The target is a phage baseplate plug family protein from Telmatospirillum sp. J64-1.

Target sequence: MSFYDIPLSGLPESFTIRLGGQDYRLTLRWCDAPEGGWLLDLAEAEGATLAAGLPLLPGVDLLAGHAHLGVGGKLWCHSPGGLPPGPGDLGTSAQLIFETDDEEDMP

Starting binder sequence: RRLKPFSPEDTRLMKRAYRNYKQGKPNEEDFEKLLEESLNDDELDILLAIMLSRIDPEKAKKFEEKYGDNPEEFLKLLQ

Here is the predicted structure of the unmutated complex.
């Protein structure tokens, strides 16, 4: 397995990035509601939505339950104190991390 | 936008320590070597949090809540 930081602007944004040999569009948006927070949308580079409204929660693979998409890795949120990142935390105190699938972790 | 890779050395050291731990043989020496040889303390903290989450999500949460950049406390959570 290898680990990569996904650089973030810290603001709501949409960008294309290559994950596991395939291009995707990631969208970071803030949901200003009591149960809200930072949300991640995953789409094909051409715009077709693959998964939407994935909450940025530390300690879990954000793509868990979406293995059928074949992204080729895990997506982690790291945030101090193990708390969901606040509105100003992305790209500063909180990070989005891509972990590649590793042949050693397979059979 | 482009992925920014973590240090291969930090990743390799963490993978070795995690593999030994996952095989039921936690070894303080593996993590001590990681602490001594790590090239980037921020990457070390991230890698420790992720690997602990794969072992025990509740311990990983406690690690982040209490210790931040304190890898010695990670070793206590493995006990």

Every structure and binding outcome described here is computed rather than measured.

The first mutant has leucine in place of the binder's Ala60, which makes no steady target contact. With it, the binder is predicted to outbind the starting design. Leu60 packs against the target's Pro58 and Gly82, probably because the longer nonpolar side chain reaches surface that alanine cannot. This mutant becomes the parent, the design that receives further substitutions.

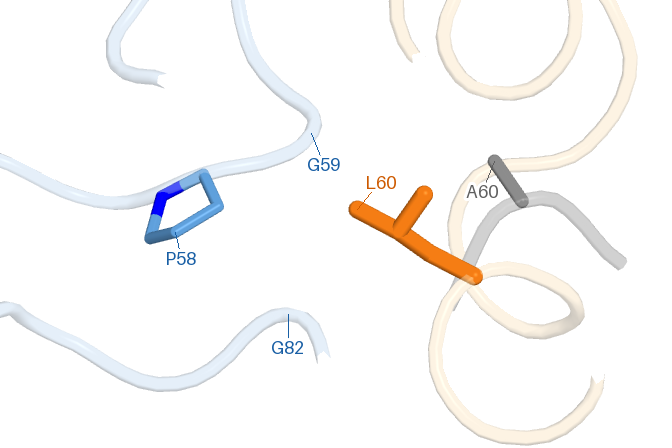
Leucine in place of Ala60 beside the target's Pro58, Gly59 and Gly82, with the old side chain gray, the new one orange and target residues blue. Dashes in these pictures mark polar contacts in a single prediction; the description keeps to bonds found in a majority of the models.

The next mutant has aspartate in place of Arg2, glutamate in place of Phe6 and isoleucine in place of Glu64. In the parent, Arg2 grazes the target, Glu64 has no steady contact, and Phe6 packs against the target's Phe3, Tyr4, Asp5 and Ile97. Predicted binding falls steeply. No reliable complex emerges, perhaps because a charge replaces a ring in a largely hydrophobic site. The parent stays.

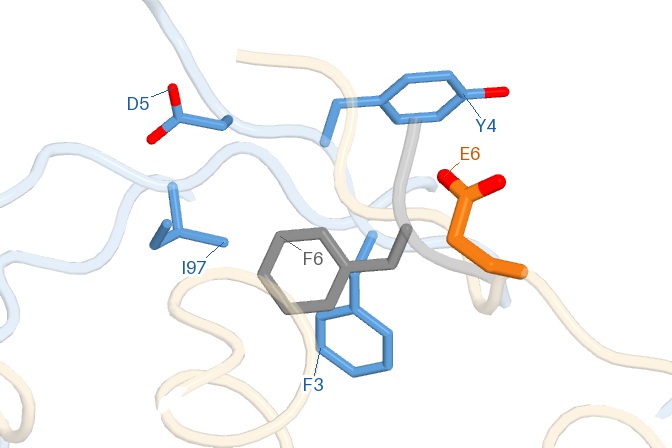
Glutamate in place of Phe6, overlaid on the parent's pose, with the target's Phe3, Tyr4, Asp5 and Ile97.

Now arginine stands in place of Lys4, alanine in place of Ser53 and valine in place of Tyr67. Lys4 pairs its backbone with the target's Asp5, Ser53 touches the target's Gly59 and Trp76, and Tyr67 has no steady contact. The set is predicted to harm binding. Arg4 adds a salt bridge to Asp5, but Ala53 loses Trp76, and lost packing there and nearby may outweigh the gain. None is kept.

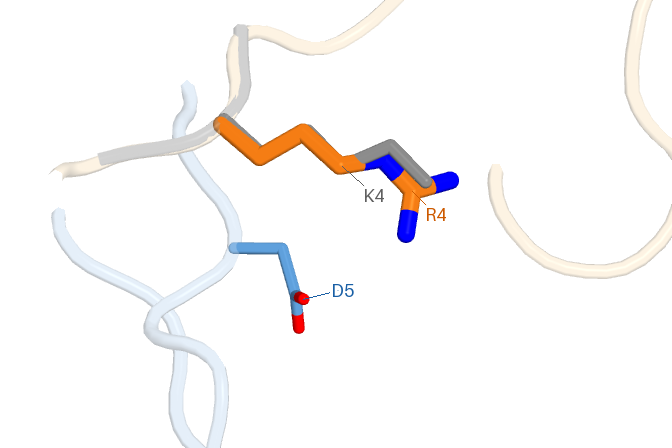
Arginine in place of Lys4, with the target's Asp5.

Another mutant has phenylalanine in place of Arg1, serine in place of Pro57 and isoleucine in place of Glu64. Arg1 forms a salt bridge with the target's Glu13, hydrogen-bonds to its Pro7 and Thr16 backbones, and packs on its Phe15. Pro57 touches the target's Gly59, while Glu64 is free. The substitutions greatly weaken the modelled association and are dropped. None of the new residues holds the target, and the binder's Arg2 seems only a partial replacement for Arg1.

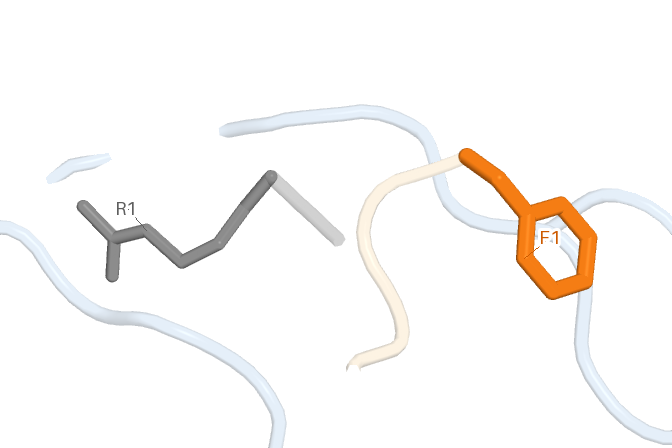
Phenylalanine in place of Arg1, with the parent overlaid on the new pose and no target residue near enough to draw.

Next come aspartates in place of Met14 and Lys15, and isoleucine in place of Leu47. Met14 and Leu47 pack against the target's Phe3, and Lys15 against its Met1. This binder is predicted to underperform the parent badly, so the parent stays. The model finds no dependable placement, plausibly because carboxylates suit these nonpolar partners poorly.

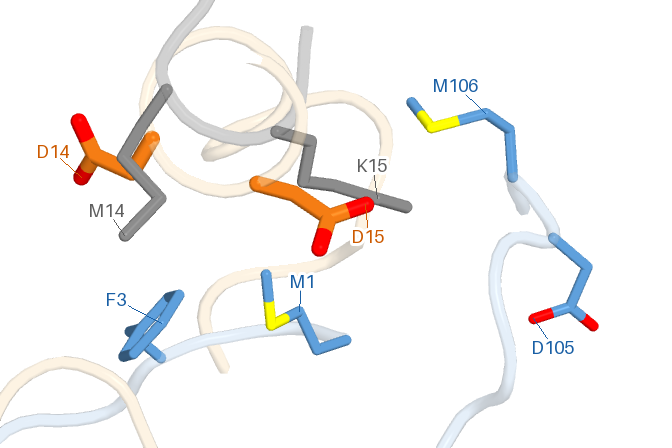
Aspartates in place of Met14 and Lys15, overlaid on the parent's pose, with the target's Met1, Phe3, Asp105 and Met106.

The following mutant has tyrosine in place of Arg2, arginine in place of Lys4 and lysine in place of Pro5. Arg2 brushes the target, Lys4 pairs with its Asp5 backbone, and Pro5 rests on its Tyr4. Computed binding drops sharply, and the set is discarded. Local contacts largely survive, but packing on the target's Pro58, Gly59 and Trp76 diminishes. Removing proline may loosen the binder's N-terminal loop.

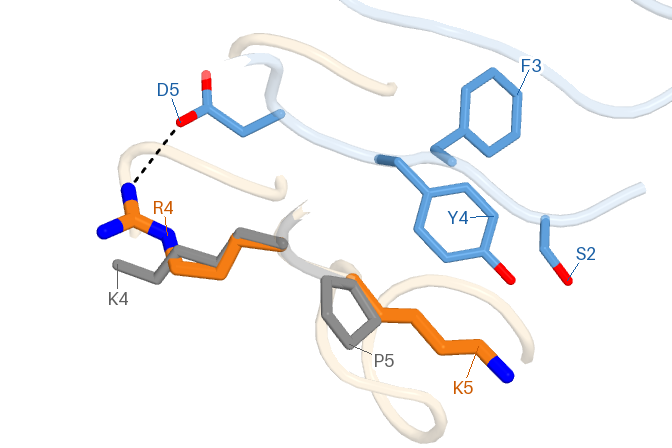
Arginine in place of Lys4 and lysine in place of Pro5, with the target's Ser2, Phe3, Tyr4 and Asp5.

Arginine in place of Lys4 is then combined with alanine in place of Ser38 and histidine in place of Glu64. Of the old residues, only Lys4 holds the target, at Asp5. The combination is predicted to be harmful and is not kept. His64 reaches the target's Gly81 and Gly82, and Arg4 its Pro7, but weaker packing at its Pro58, Gly59 and Trp76 may offset this.

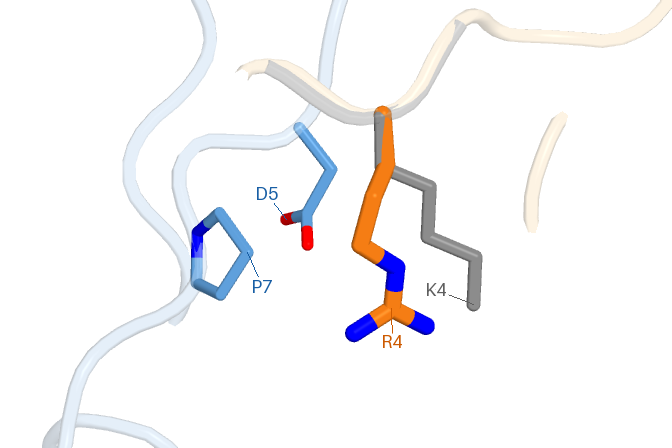
Arginine in place of Lys4, with the target's Asp5 and Pro7.

The next mutant has valine in place of Thr11, phenylalanine in place of Met14 and lysine in place of Asp42. Thr11 and Met14 touch the target's Phe3, while Asp42 has no steady partner. Together the substitutions strengthen the predicted association. Val11 and Phe14 probably give Phe3 a better hydrophobic setting, and Lys42 reaches the target's Gln95, though their contributions cannot be separated. This becomes the parent.

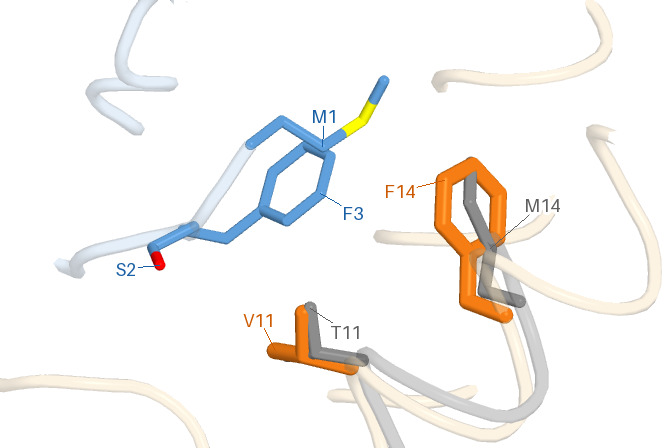
Valine in place of Thr11 and phenylalanine in place of Met14, with the target's Met1, Ser2 and Phe3.

Tryptophan in place of Phe14 comes with valine in place of Ile46 and isoleucine in place of Leu47. Phe14 and Leu47 touch the target's Phe3, and Ile46 its His78 and Ile97. The binder is expected to fall far short of the parent, which stays. Val46 and Ile47 keep their partners, but Trp14 and Val11 both lose Phe3, suggesting that tryptophan is too bulky here.

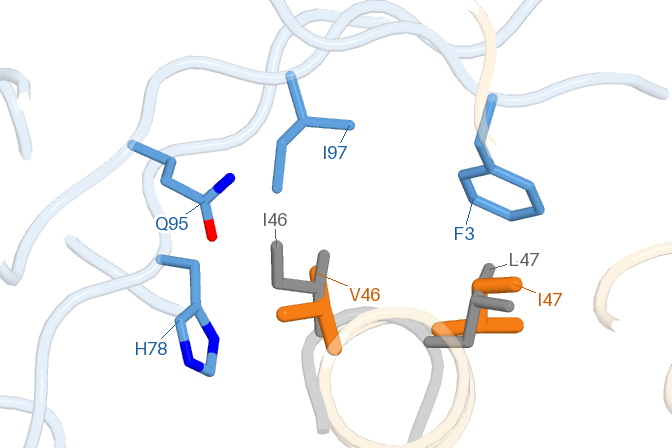
Valine in place of Ile46 and isoleucine in place of Leu47, with the target's Phe3, His78, Gln95 and Ile97.

One mutant carries only arginine in place of Lys4, the backbone partner of the target's Asp5. Predicted binding falls, and lysine is retained. Arg4 gains a salt bridge with Asp5 and packs on the target's Pro7, while the binder's Pro57 leaves the target's Gly59. These contacts do not readily explain the decline, but arginine may have burdened the earlier combinations too.

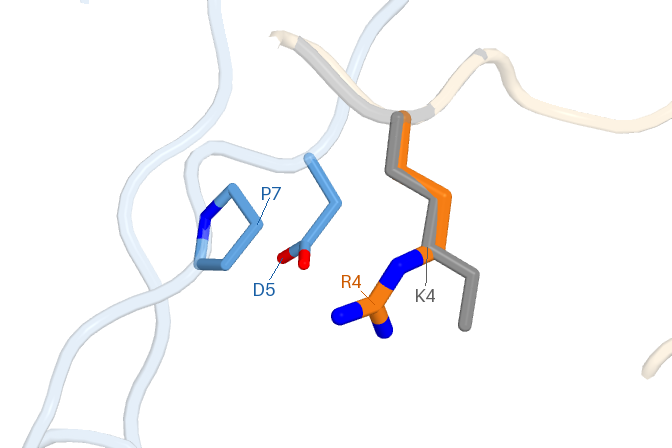
Arginine alone in place of Lys4, with the target's Asp5 and Pro7.

Next, alanine stands in place of Arg1, isoleucine in place of Arg54 and lysine in place of Leu60. Arg1 grips the target around Glu13, Arg54 packs on its Trp76 and pairs with its Glu99, and Leu60 touches its Pro58. In the model, the set harms binding and is dropped. Ala1 keeps only Phe15, Ile54 keeps only Trp76, and Lys60 loses Pro58. The missing salt bridges are a likely cost.

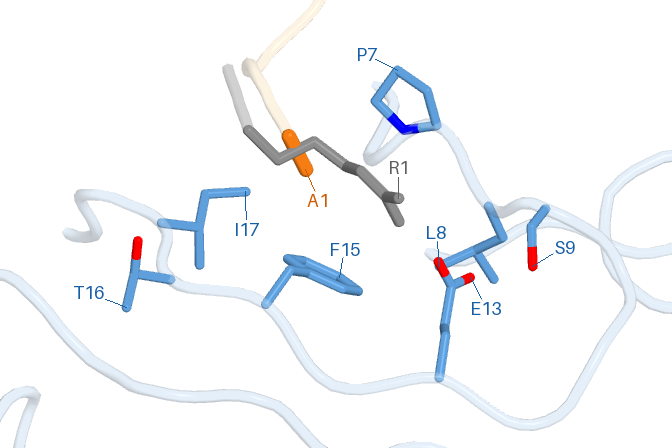
Alanine in place of Arg1, with target residues including Pro7, Glu13, Phe15 and Thr16.

Another mutant has valine in place of Phe14, methionine in place of Lys15 and asparagine in place of Ile46. Phe14 touches the target's Phe3, Lys15 its Met1 and Asp102, and Ile46 its His78 and Ile97. The predicted association weakens greatly, so the parent stays. Asn46 gains a hydrogen bond to His78 and Met15 reaches Phe3, but the salt bridge to Asp102 disappears and Val14 seems too short to make contact.

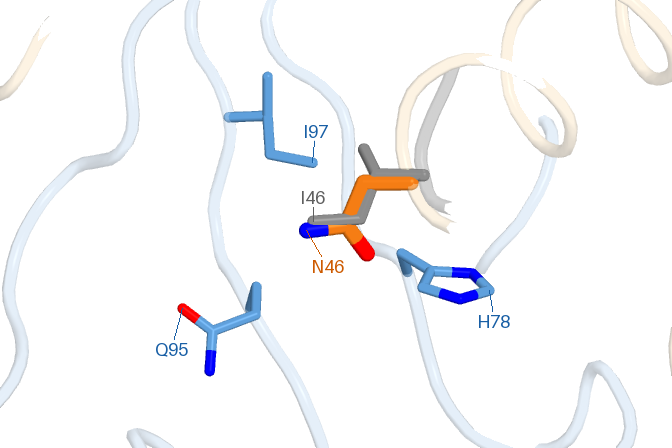
Asparagine in place of Ile46, with the target's His78, Gln95 and Ile97.

Arginine in place of Lys4 now joins glutamate in place of Lys15 and asparagine in place of Arg54. The old residues engage the target's Asp5, Asp102 and Glu99, respectively. This binder is predicted to trail the parent by a wide margin and is set aside. Positions 15 and 54 both lose their salt bridges, which probably compounds the cost of Arg4.

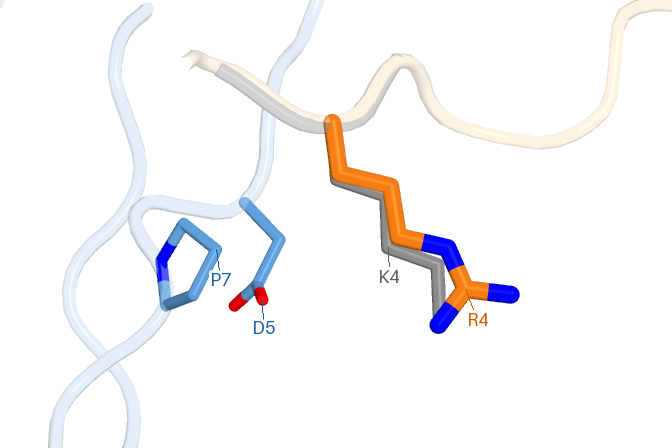
Arginine in place of Lys4 in this triple mutant, with the target's Asp5 and Pro7.

The next mutant has threonine in place of Ala49, lysine in place of Arg54 and asparagine in place of Glu64. Ala49 grazes the target's His78 and Glu64 is free. Arg54 contacts the target's Trp76 and Glu99 but sits near the like charge of its Lys74. Predicted binding rises, making this the parent. Thr49 still grazes His78, Lys54 keeps both partners and packs on Lys74, and Asn64 meets the target's Gly81 and Gly82. The binder's Asp45 and Ser53 gain hydrogen bonds to His78 and the target's Gly59 backbone. These gains apparently outweigh lost packing by the binder's Pro57 and Leu60.

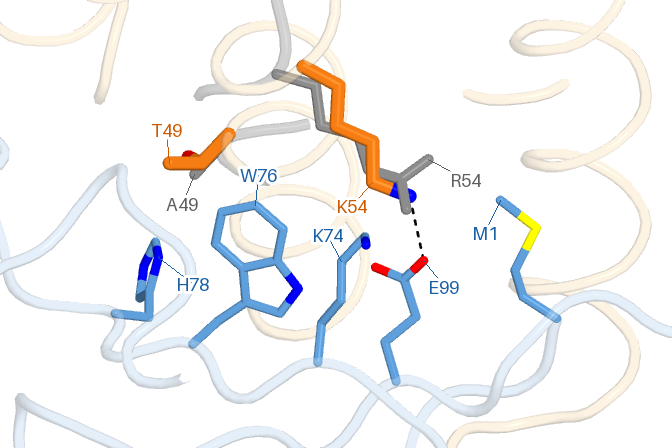
Lysine in place of Arg54 and threonine in place of Ala49, with the target's Met1, Lys74, Trp76, His78 and Glu99.

Proline in place of Arg2 is combined with arginine in place of Lys4 and isoleucine in place of Leu77. Arg2 skims the target, Lys4 pairs with its Asp5, and Leu77 has no steady contact. The set is computed to be very harmful and is not kept. Arg4 again bridges to Asp5, and the binder's Asp45 loses packing on the target's His78. The contacts leave the size of the decline unexplained.

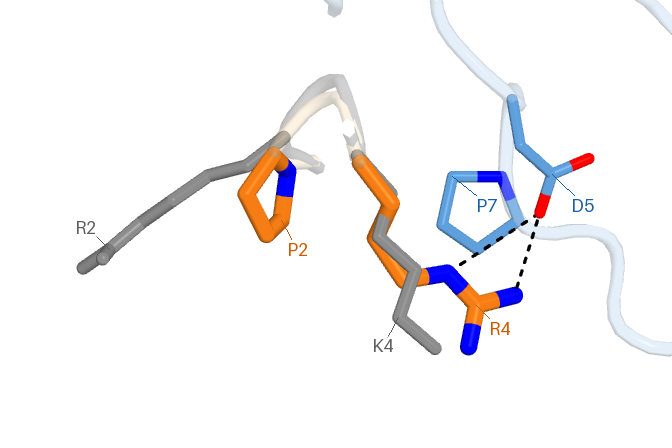
Proline in place of Arg2 and arginine in place of Lys4, with the target's Asp5 and Pro7.

A further mutant has glutamine in place of Arg1, alanine in place of Lys42 and asparagine in place of Asp45. Arg1 holds the target around Glu13, Lys42 hydrogen-bonds to its Thr92 and Ser93 backbones, and Asp45 to its His78. The substitutions severely weaken the predicted association, and the parent stays. Gln1 and Ala42 lose contact and Asn45 only brushes His78, so the loss of these polar anchors is the likely cause.

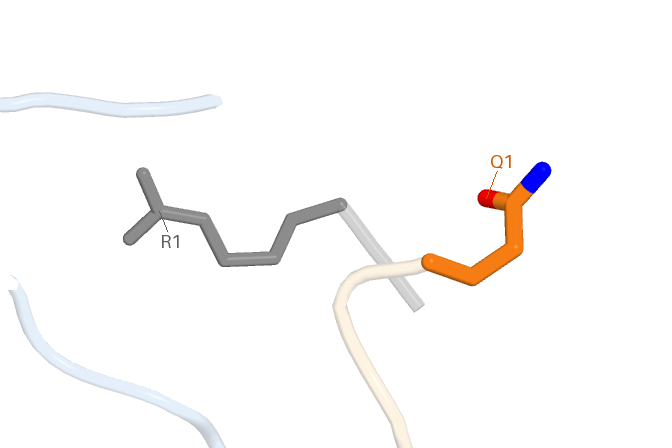
Glutamine in place of Arg1, with the parent overlaid on the new pose and no target residue near enough to draw.

The best design overall carries Val11, Phe14, Lys42, Thr49, Lys54, Leu60 and Asn64, and is predicted to bind far better than the starting design.

Final binder sequence: RRLKPFSPEDVRLFKRAYRNYKQGKPNEEDFEKLLEESLNDKELDILLTIMLSKIDPEKLKKFNEKYGDNPEEFLKLLQ

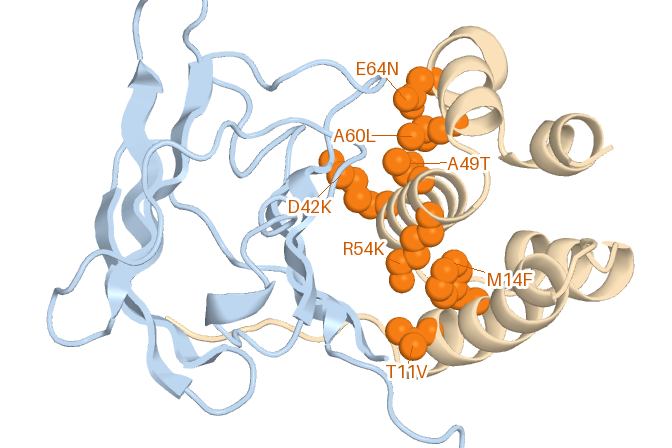
The final complex, with the target pale blue, the binder pale orange and the substituted side chains as orange spheres.

The predictions favor a binder that surrounds the target's Phe3 with well-fitted nonpolar side chains: Phe6, Val11, Phe14, Leu47 and Ile50. The binder's Leu3 and Ile46 extend this packing to the target's Phe98 and Ile97. Around it, they favor positive charges on the binder: Arg1 for the target's Glu13, Lys15 for its acidic tail, Lys42 for its Thr92 and Ser93 backbones, and Lys54 for its Glu99. The binder's Asp45 and Ser53 supply hydrogen bonds, while Leu60 and Asn64 suit the helix facing the target's loops around Gly59 and Gly82.

They disfavor arginine at binder position 4, despite its added contacts. On the evidence of combined substitutions only, they also disfavor acidic residues at positions 6, 14 and 15, valine or tryptophan at 14, and loss of the positive charge at 1, 15, 42 or 54.